Interface mutations in a minibinder against the XisI protein

The starting design was a helical minibinder of 67 residues that lay against the XisI protein from Armatimonas sp., mainly through its third and fourth helices and the loop between them. All structures were computed, and each reported effect rests on a model's assessment of the interface rather than on measurement.

Target sequence: MDSVKEIIKQILSEYVEFFGIQPNMEIEAIFDDEKGHYELLQHGWIGNRRVHGVFLHLDVKGEKIWIQHDGTSDGIATDLMEAGISPKQIILAFRSPSEREGGIFAVA

Starting binder sequence: SYLDFLLSRFKDNPEARKIVESLQDLSPEDALKSFEDYIKSVNFDDFDNETQFALMKVWRALKRLAQ

Computed backbone of the complex, before any changes:
């Protein structure tokens, strides 16, 4: 049975692999298992324009996943739930605590 | 059944529809290779985010079938 951290790393690595198929696409995974930080950085150039930013940022605290930033269109929580993560283990941290109430996800 | 879903998803995009149609007689491994060649040949800046992530989902499905 895969841990929450291993599930996250598998999902994020698939994003790196897919978007890395594009010529000149630069997405870098930064995984810190000890502190529970999992990020994808996007960086590069479109012509003369610098592109740099966080594409995905997830923190693991115990068995809970805090989605700090989510650059996906369908929501990374969908991928997590398809992999077997309960919505009660997921916090949409990019929303204020009051805005998290009333949904299927955990408030904290 | 994944081909039926993919054809429906991309019916209004001639490039995407053509690539999905080309997968019909391929093994999962060959379909994945062909799909990745298509992805390499296109510029994602020409696609909206919804399309980019739909293509990622197609790719993930093919990866799982070809494993």
């Amino acid at each position: 049975m895969d841990s929450v951290k291993e599930i996250i790393k598998q999902i994020l690595s698939e994003y790196v692999e897919f978007f890395g198929i594009q010529p000149n696409m630069e997405i870098e995974a930064i995984f810190d298992d000890e502190k529970g930080h999992y990020e994808l950085l996007q960086h590069g150039w479109i012509g003369n324009r610098r592109v740099h930013g966080v594409f995905l940022h997830l923190d693991v605290k115990g068995e809970k996943i805090w989605i700090q930033h989510d650059g996906t269109s369908d929501g990374i929580a969908t991928d997590l739930m398809e992999a077997g993560i309960s919505p009660k283990q997921i916090i949409l941290a990019f929303r204020s605590p009051s805005e998290r109430e009333g949904g299927i996800f955990a408030v904290a | 059944s994944y081909l039926d879903f993919l054809l429906s998803r991309f019916k209004d995009n001639p490039e995407a529809r053509k690539i999905v149609e080309s997968l019909q007689d391929l093994s999962p491994e060959d379909a994945l290779k062909s799909f990745e060649d298509y992805i390499k040949s296109v510029n994602f800046d020409d696609f909206d985010n919804e399309t980019q992530f739909a293509l990622m989902k197609v790719w993930r499905a093919l990866k799982r079938l070809a494993q």

Target residues are labelled as such throughout, and all others belong to the binder. I39, F44, M56 and W59 surrounded target F18, part of a hydrophobic patch with target Y15, F19 and I21. K57, R60 and K63 formed salt bridges with target D79, E14 and E17. Each round mutated the current lead, initially this design.

Round 1 introduced F44->L/Q52->V. F44 had rested against target F18, F19 and Q22, while Q52 in helix 4 only grazed the two phenylalanines. According to the model, the pair likely enhanced binding, and it became the current lead. L44 kept the old contacts and V52 settled against target F19, a ring that plausibly suited a nonpolar neighbour, although neither mutation was tested alone.

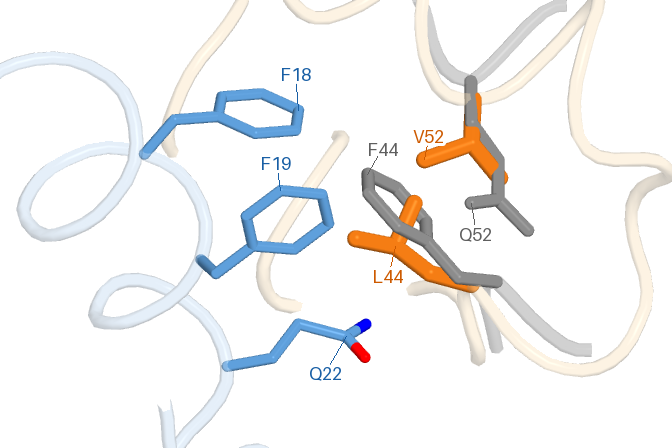
F44->L/Q52->V near target F18, F19 and Q22, with old side chains gray, new ones orange and target residues blue. Throughout, dashed lines are the polar contacts of just the one model drawn; the text follows the consensus of the predictions, so the two can differ.

Round 2 tested E50->S/R64->E in helix 4. E50 had brushed target S73, and in the current lead R64 formed a salt bridge with target E14. With these present, the binder's hold was predicted to loosen. Neither new residue made steady contact, and R9 lost a bridge to target E82. Reversing a positive charge beside an acidic surface was the likely cost.

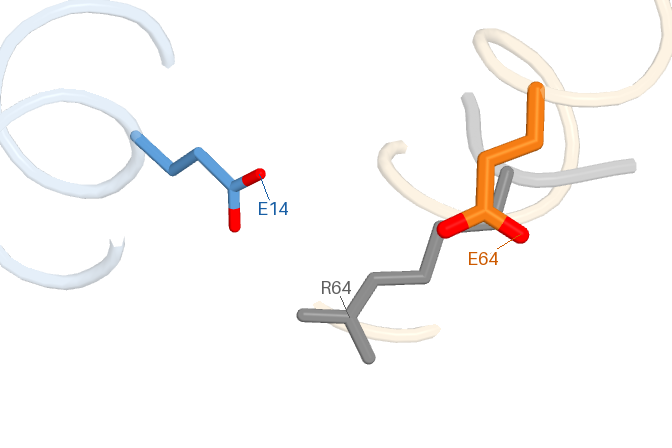
R64->E beside target E14.

Round 3 applied K63->H/R64->N to residues that bridged to target E17 and E14, respectively. The combination was predicted to disfavor binding. H63 still hydrogen-bonded to target E17, but N64 had no stable partner, again suggesting that charge pairing with target E14 mattered.

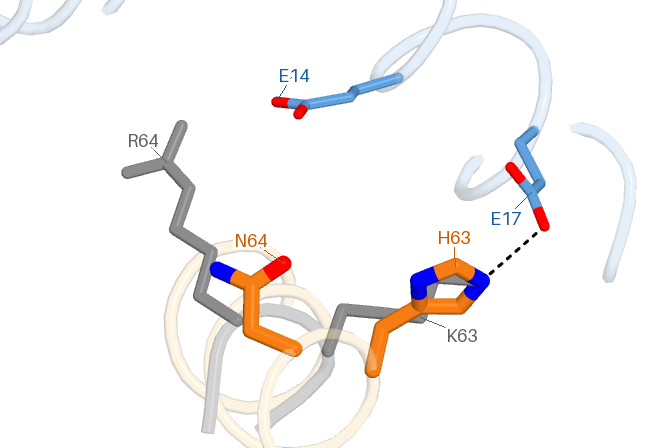
K63->H/R64->N with target E14 and E17.

Round 4 made N49->S/W59->H. N49 had skimmed target S73, and W59 lay across target E14, E17, F18 and I21. Judged against the current lead, the pair conferred essentially no change in predicted binding and was not kept. H59 retained all but the target E14 contact, while F35 and L55 met target F18, perhaps compensating for the smaller ring.

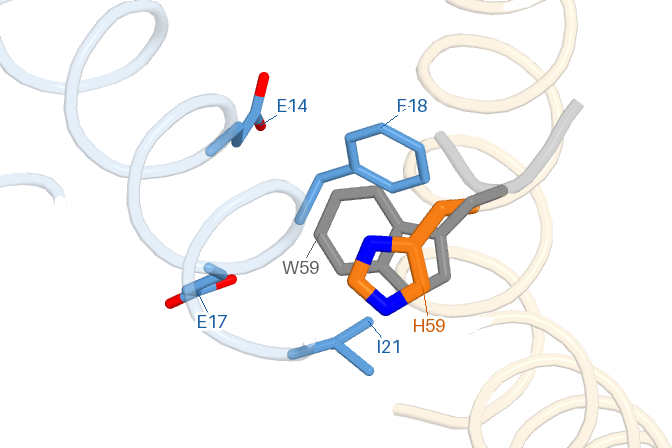
W59->H with target E14, E17, F18 and I21.

Round 5 combined D45->F/W59->F, altering a loop residue that touched target I46 and the tryptophan over target F18. The target was modelled as engaged less well than by the current lead. F45 additionally reached target M25 and V51. F59 kept the same partners as the tolerated histidine, so the contacts did not explain the decline.

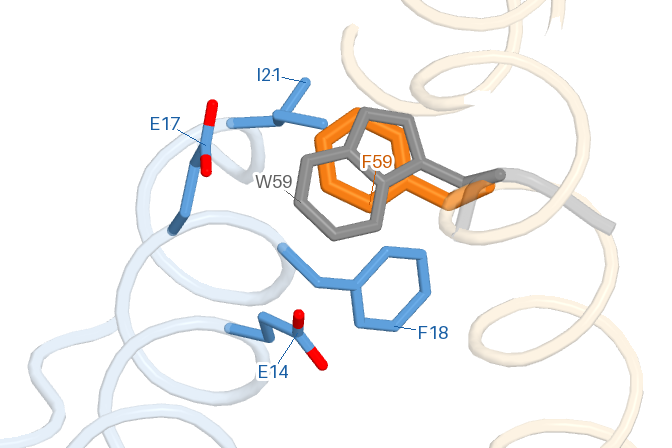
W59->F with target E14, E17, F18 and I21.

Round 6 paired W59->F/R60->V. Next to the broadly contacting tryptophan, R60 had formed salt bridges with target E14 and D79. The model indicated that the pair likely diminished binding. F59 again missed target E14, and V60 touched target E14 and Y15 but could not pair with an acid, which probably contributed.

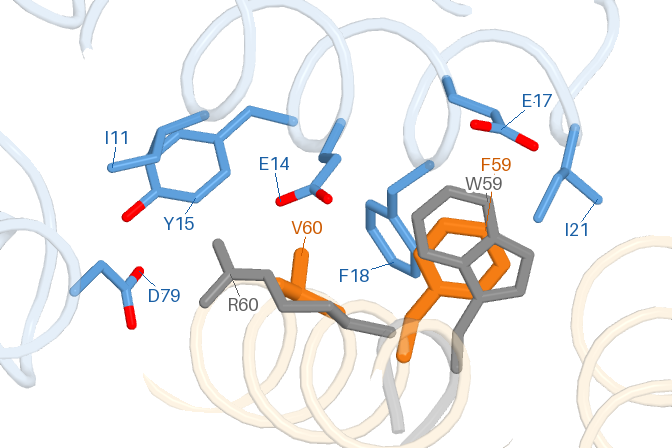
W59->F/R60->V with target E14, Y15, E17, F18, I21 and D79.

Round 7 introduced R60->V/R64->K, replacing both arginines that bridged to target E14. The binder's hold was predicted to loosen greatly. V60 scarcely reached target E14, and K64 made no steady contact despite its charge. Arginine's longer reach and broader hydrogen-bonding group may have been needed here.

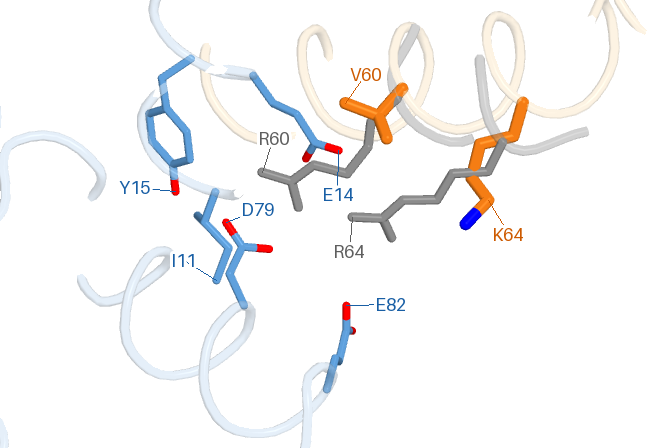
R60->V/R64->K near target E14, D79 and E82.

Round 8 tested D45->R/N49->Q at positions bordering target I46 and S73. The pair had a roughly neutral influence on predicted binding and was set aside. R45 still lay against target I46, and Q49 only brushed target G71 and S73, suggesting that both positions were peripheral.

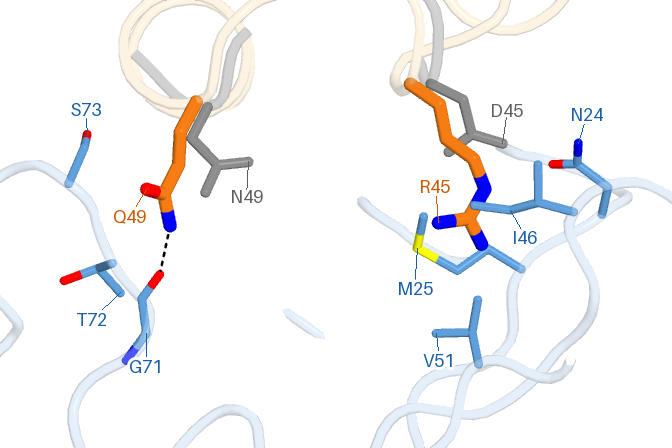
D45->R/N49->Q near target I46, G71 and S73.

Round 9 made V42->T/K63->I. V42, in the loop, had a backbone hydrogen bond with target Q22, and K63 bridged to target E17. Predicted binding was about unchanged, and the current lead stayed. T42 preserved the bond, whereas I63 lost contact. The bridge thus appeared dispensable, pointing to R64 as the likelier source of the loss in round 3.

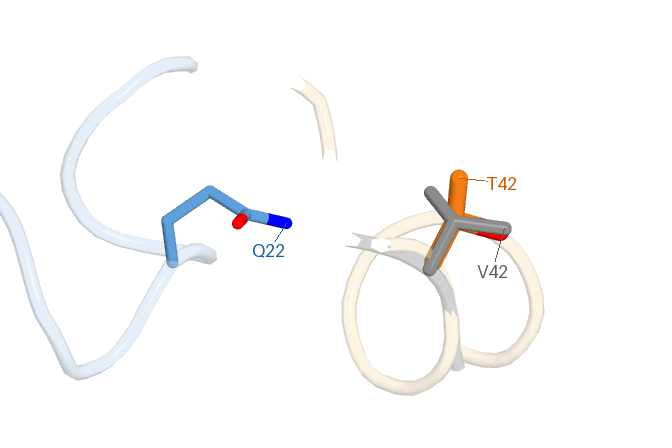
V42->T beside target Q22.

Round 10 applied V42->Q/W59->V to the same loop position and to the tryptophan spanning target E14 through I21. The target was modelled as engaged far worse than by the current lead. Q42 kept the backbone bond, but V59 reached only target F18. A small branched side chain probably could not cover the surface that a ring had.

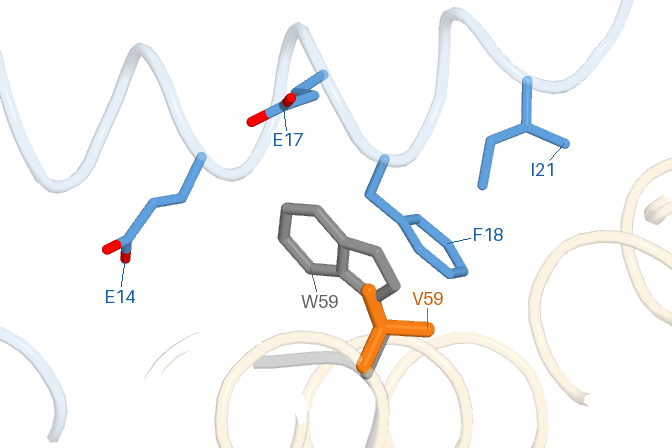
W59->V with target E14, E17, F18 and I21.

Round 11 introduced E36->K/V52->I, where E36 in helix 3 had touched target I21 and V52 had touched target F19. By the model's account, the pair likely diminished binding. Both new residues kept those partners, leaving no evident cause in the contacts.

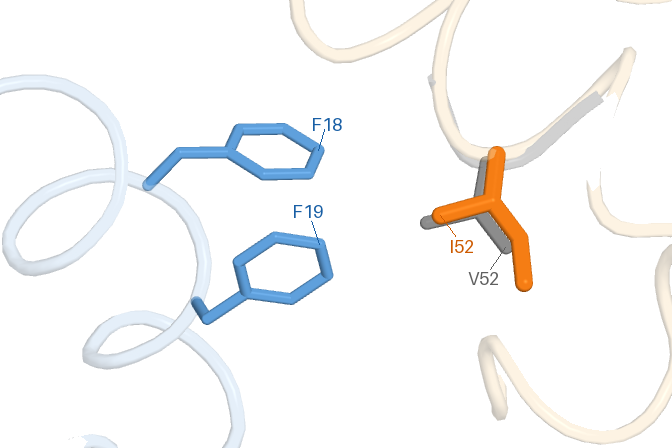
V52->I near target F18 and F19.

Round 12 tested F53->Q/M56->F in helix 4. F53 had lain against target Y15, F19, F55, T72 and S73, and M56 against target E14, Y15 and F18. The binder's hold was predicted to tighten, and this design became the current lead, retaining L44 and V52. Q53 hydrogen-bonded to target Y15 and the target S73 backbone, F56 kept the methionine's partners, and Y2 gained a hydrogen bond to target D74. An amide plausibly suited the polar loop and a ring the aromatic patch, but their contributions were not separated.

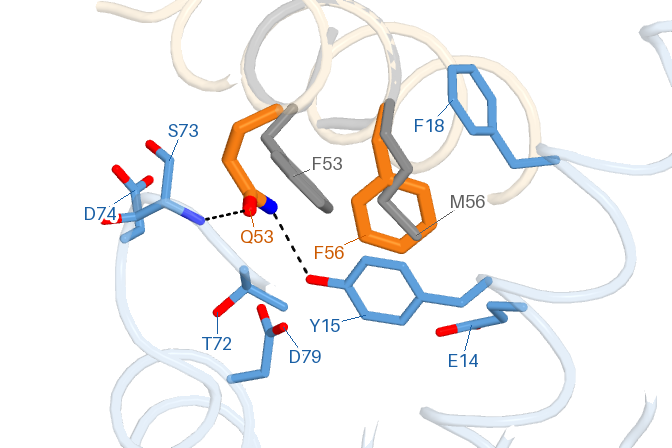
F53->Q/M56->F with target E14, Y15, F18, S73 and D74.

Round 13 combined I39->Y/W59->V. Both old residues had contacted target F18 and I21, and I39 in helix 3 also had a backbone hydrogen bond with target Q22. The pair was predicted to strongly disfavor binding. V59 again reached only target F18. Y39 kept the nonpolar contacts, but the backbone bonds from positions 39 and 42 vanished, suggesting that the bulkier residue shifted the loop.

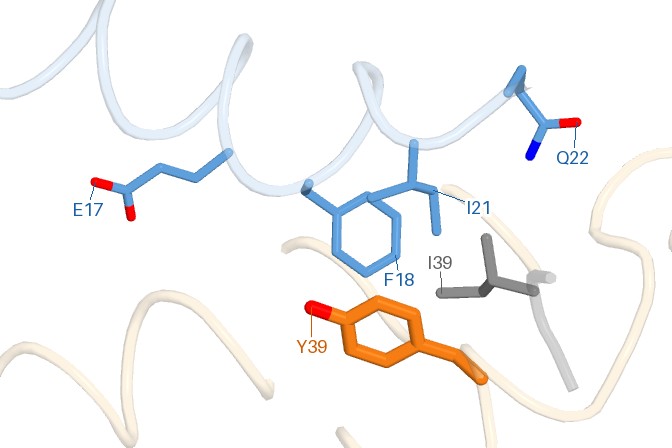
I39->Y with target F18, I21 and Q22.

Round 14 made E36->I/R60->H. E36 had touched target I21, and R60 by now bridged to target E14, D79 and E82. Relative to the current lead, the pair conferred diminished predicted binding. I36 kept its contact, while H60 only touched and hydrogen-bonded to target E14. The shorter, largely neutral histidine probably could not serve the whole acidic cluster.

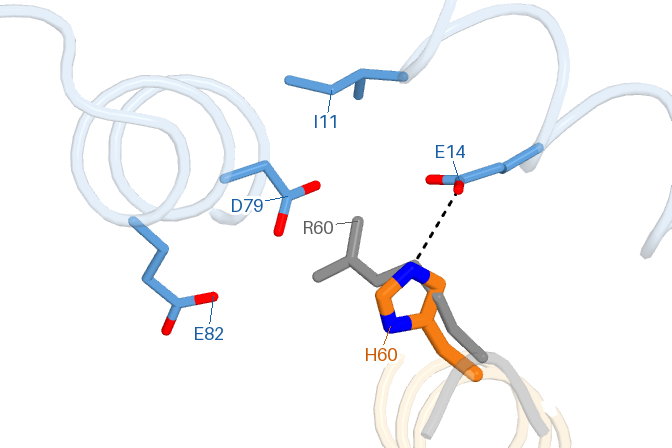
R60->H with target E14, D79 and E82.

Round 15 applied D45->W/W59->F to the residues lying on target I46 and around target F18. Modelled engagement of the target was poorer than with the current lead. W45 spread onto target M25, Q42 and V51, but F59 missed target E14, and the hydrogen bonds from Y2 and Q53 to target D74 and S73 disappeared. As in round 5, added contact at position 45 brought no net predicted gain.

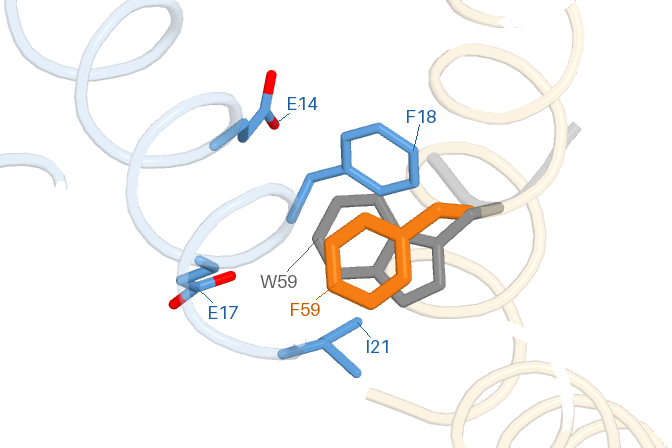
W59->F beside target E14, E17, F18 and I21.

Round 16 tested E36->M/K57->M. E36 had rested on target I21, and K57 in helix 4 had bridged to target D74 and D79. The model suggested that the pair likely diminished binding. M36 kept its partner, but M57 had none, and Y2 and Q53 lost their contacts with target S73 and D74. The lysine's charge may have anchored this edge.

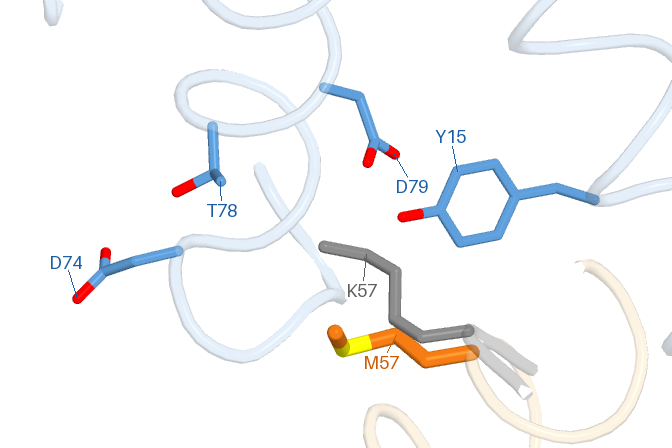
K57->M near target D74 and D79.

Round 17 introduced K40->A/W59->F, changing a helix 3 lysine and the tryptophan, both of which had contacted target I21. The binder's hold was expected to loosen. A40 only skimmed target I21, Q22 and P23, F59 missed target E14, and Y2 and Q53 again lost target S73 and D74. Every design carrying F59 had fallen behind, which implicated it without isolating it.

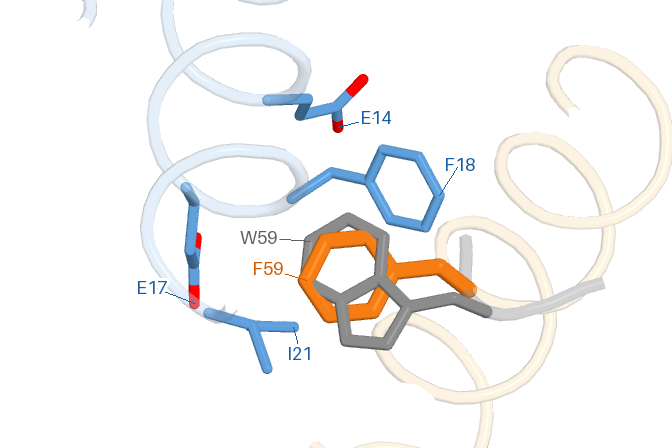
W59->F among target E14, E17, F18 and I21.

Round 18 paired I39->S/N49->Y. I39 had nestled against target F18 and I21, while N49 lightly touched target S73. The combination was predicted to disfavor binding markedly. Y49 gained a hydrogen bond to the target G71 backbone, but S39 lost both nonpolar contacts, and V42 lost its bond to target Q22. As with tyrosine, replacing I39 appeared to unsettle the neighbouring loop.

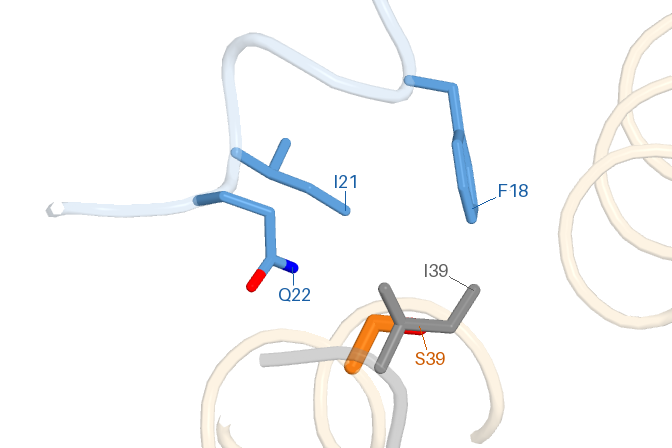
I39->S with target F18, I21 and Q22.

The best design was that of round 12, carrying F44->L/Q52->V/F53->Q/M56->F. Its interface was confidently modelled, and its predicted binding was far better than that of the starting design.

Final binder sequence: SYLDFLLSRFKDNPEARKIVESLQDLSPEDALKSFEDYIKSVNLDDFDNETVQALFKVWRALKRLAQ

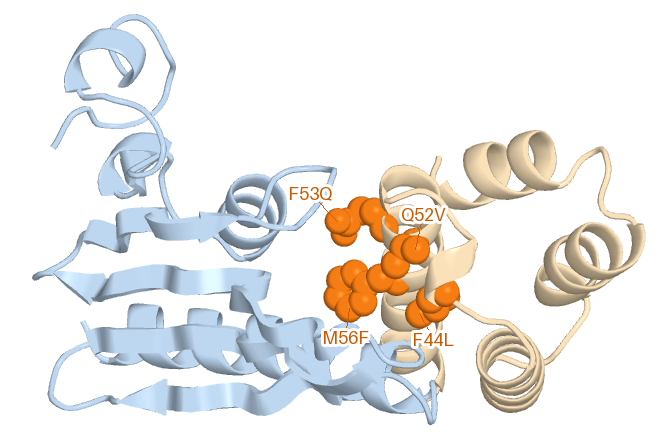
The final complex, with the target pale blue, the binder pale orange and side chains that differ from the start as orange spheres.

The predictions favored close nonpolar cover of target Y15, F18, F19 and I21 by I39, L44, V52, F56 and W59, with backbone hydrogen bonds from positions 39, 42 and 44 to target Q22. Position 59 appeared to need a ring, with tryptophan or histidine preferred. Beside this patch, they favored a polar Q53 facing target Y15 and S73, and long positive side chains, K57, R60 and R64, against target E14, D74, D79 and E82. Positions 42, 45, 49 and 63 tolerated some substitutions. On the evidence of paired mutations, the changes to avoid were replacing those positive residues, putting valine or phenylalanine at 59, putting serine or tyrosine at 39 and, for less clear reasons, replacing E36.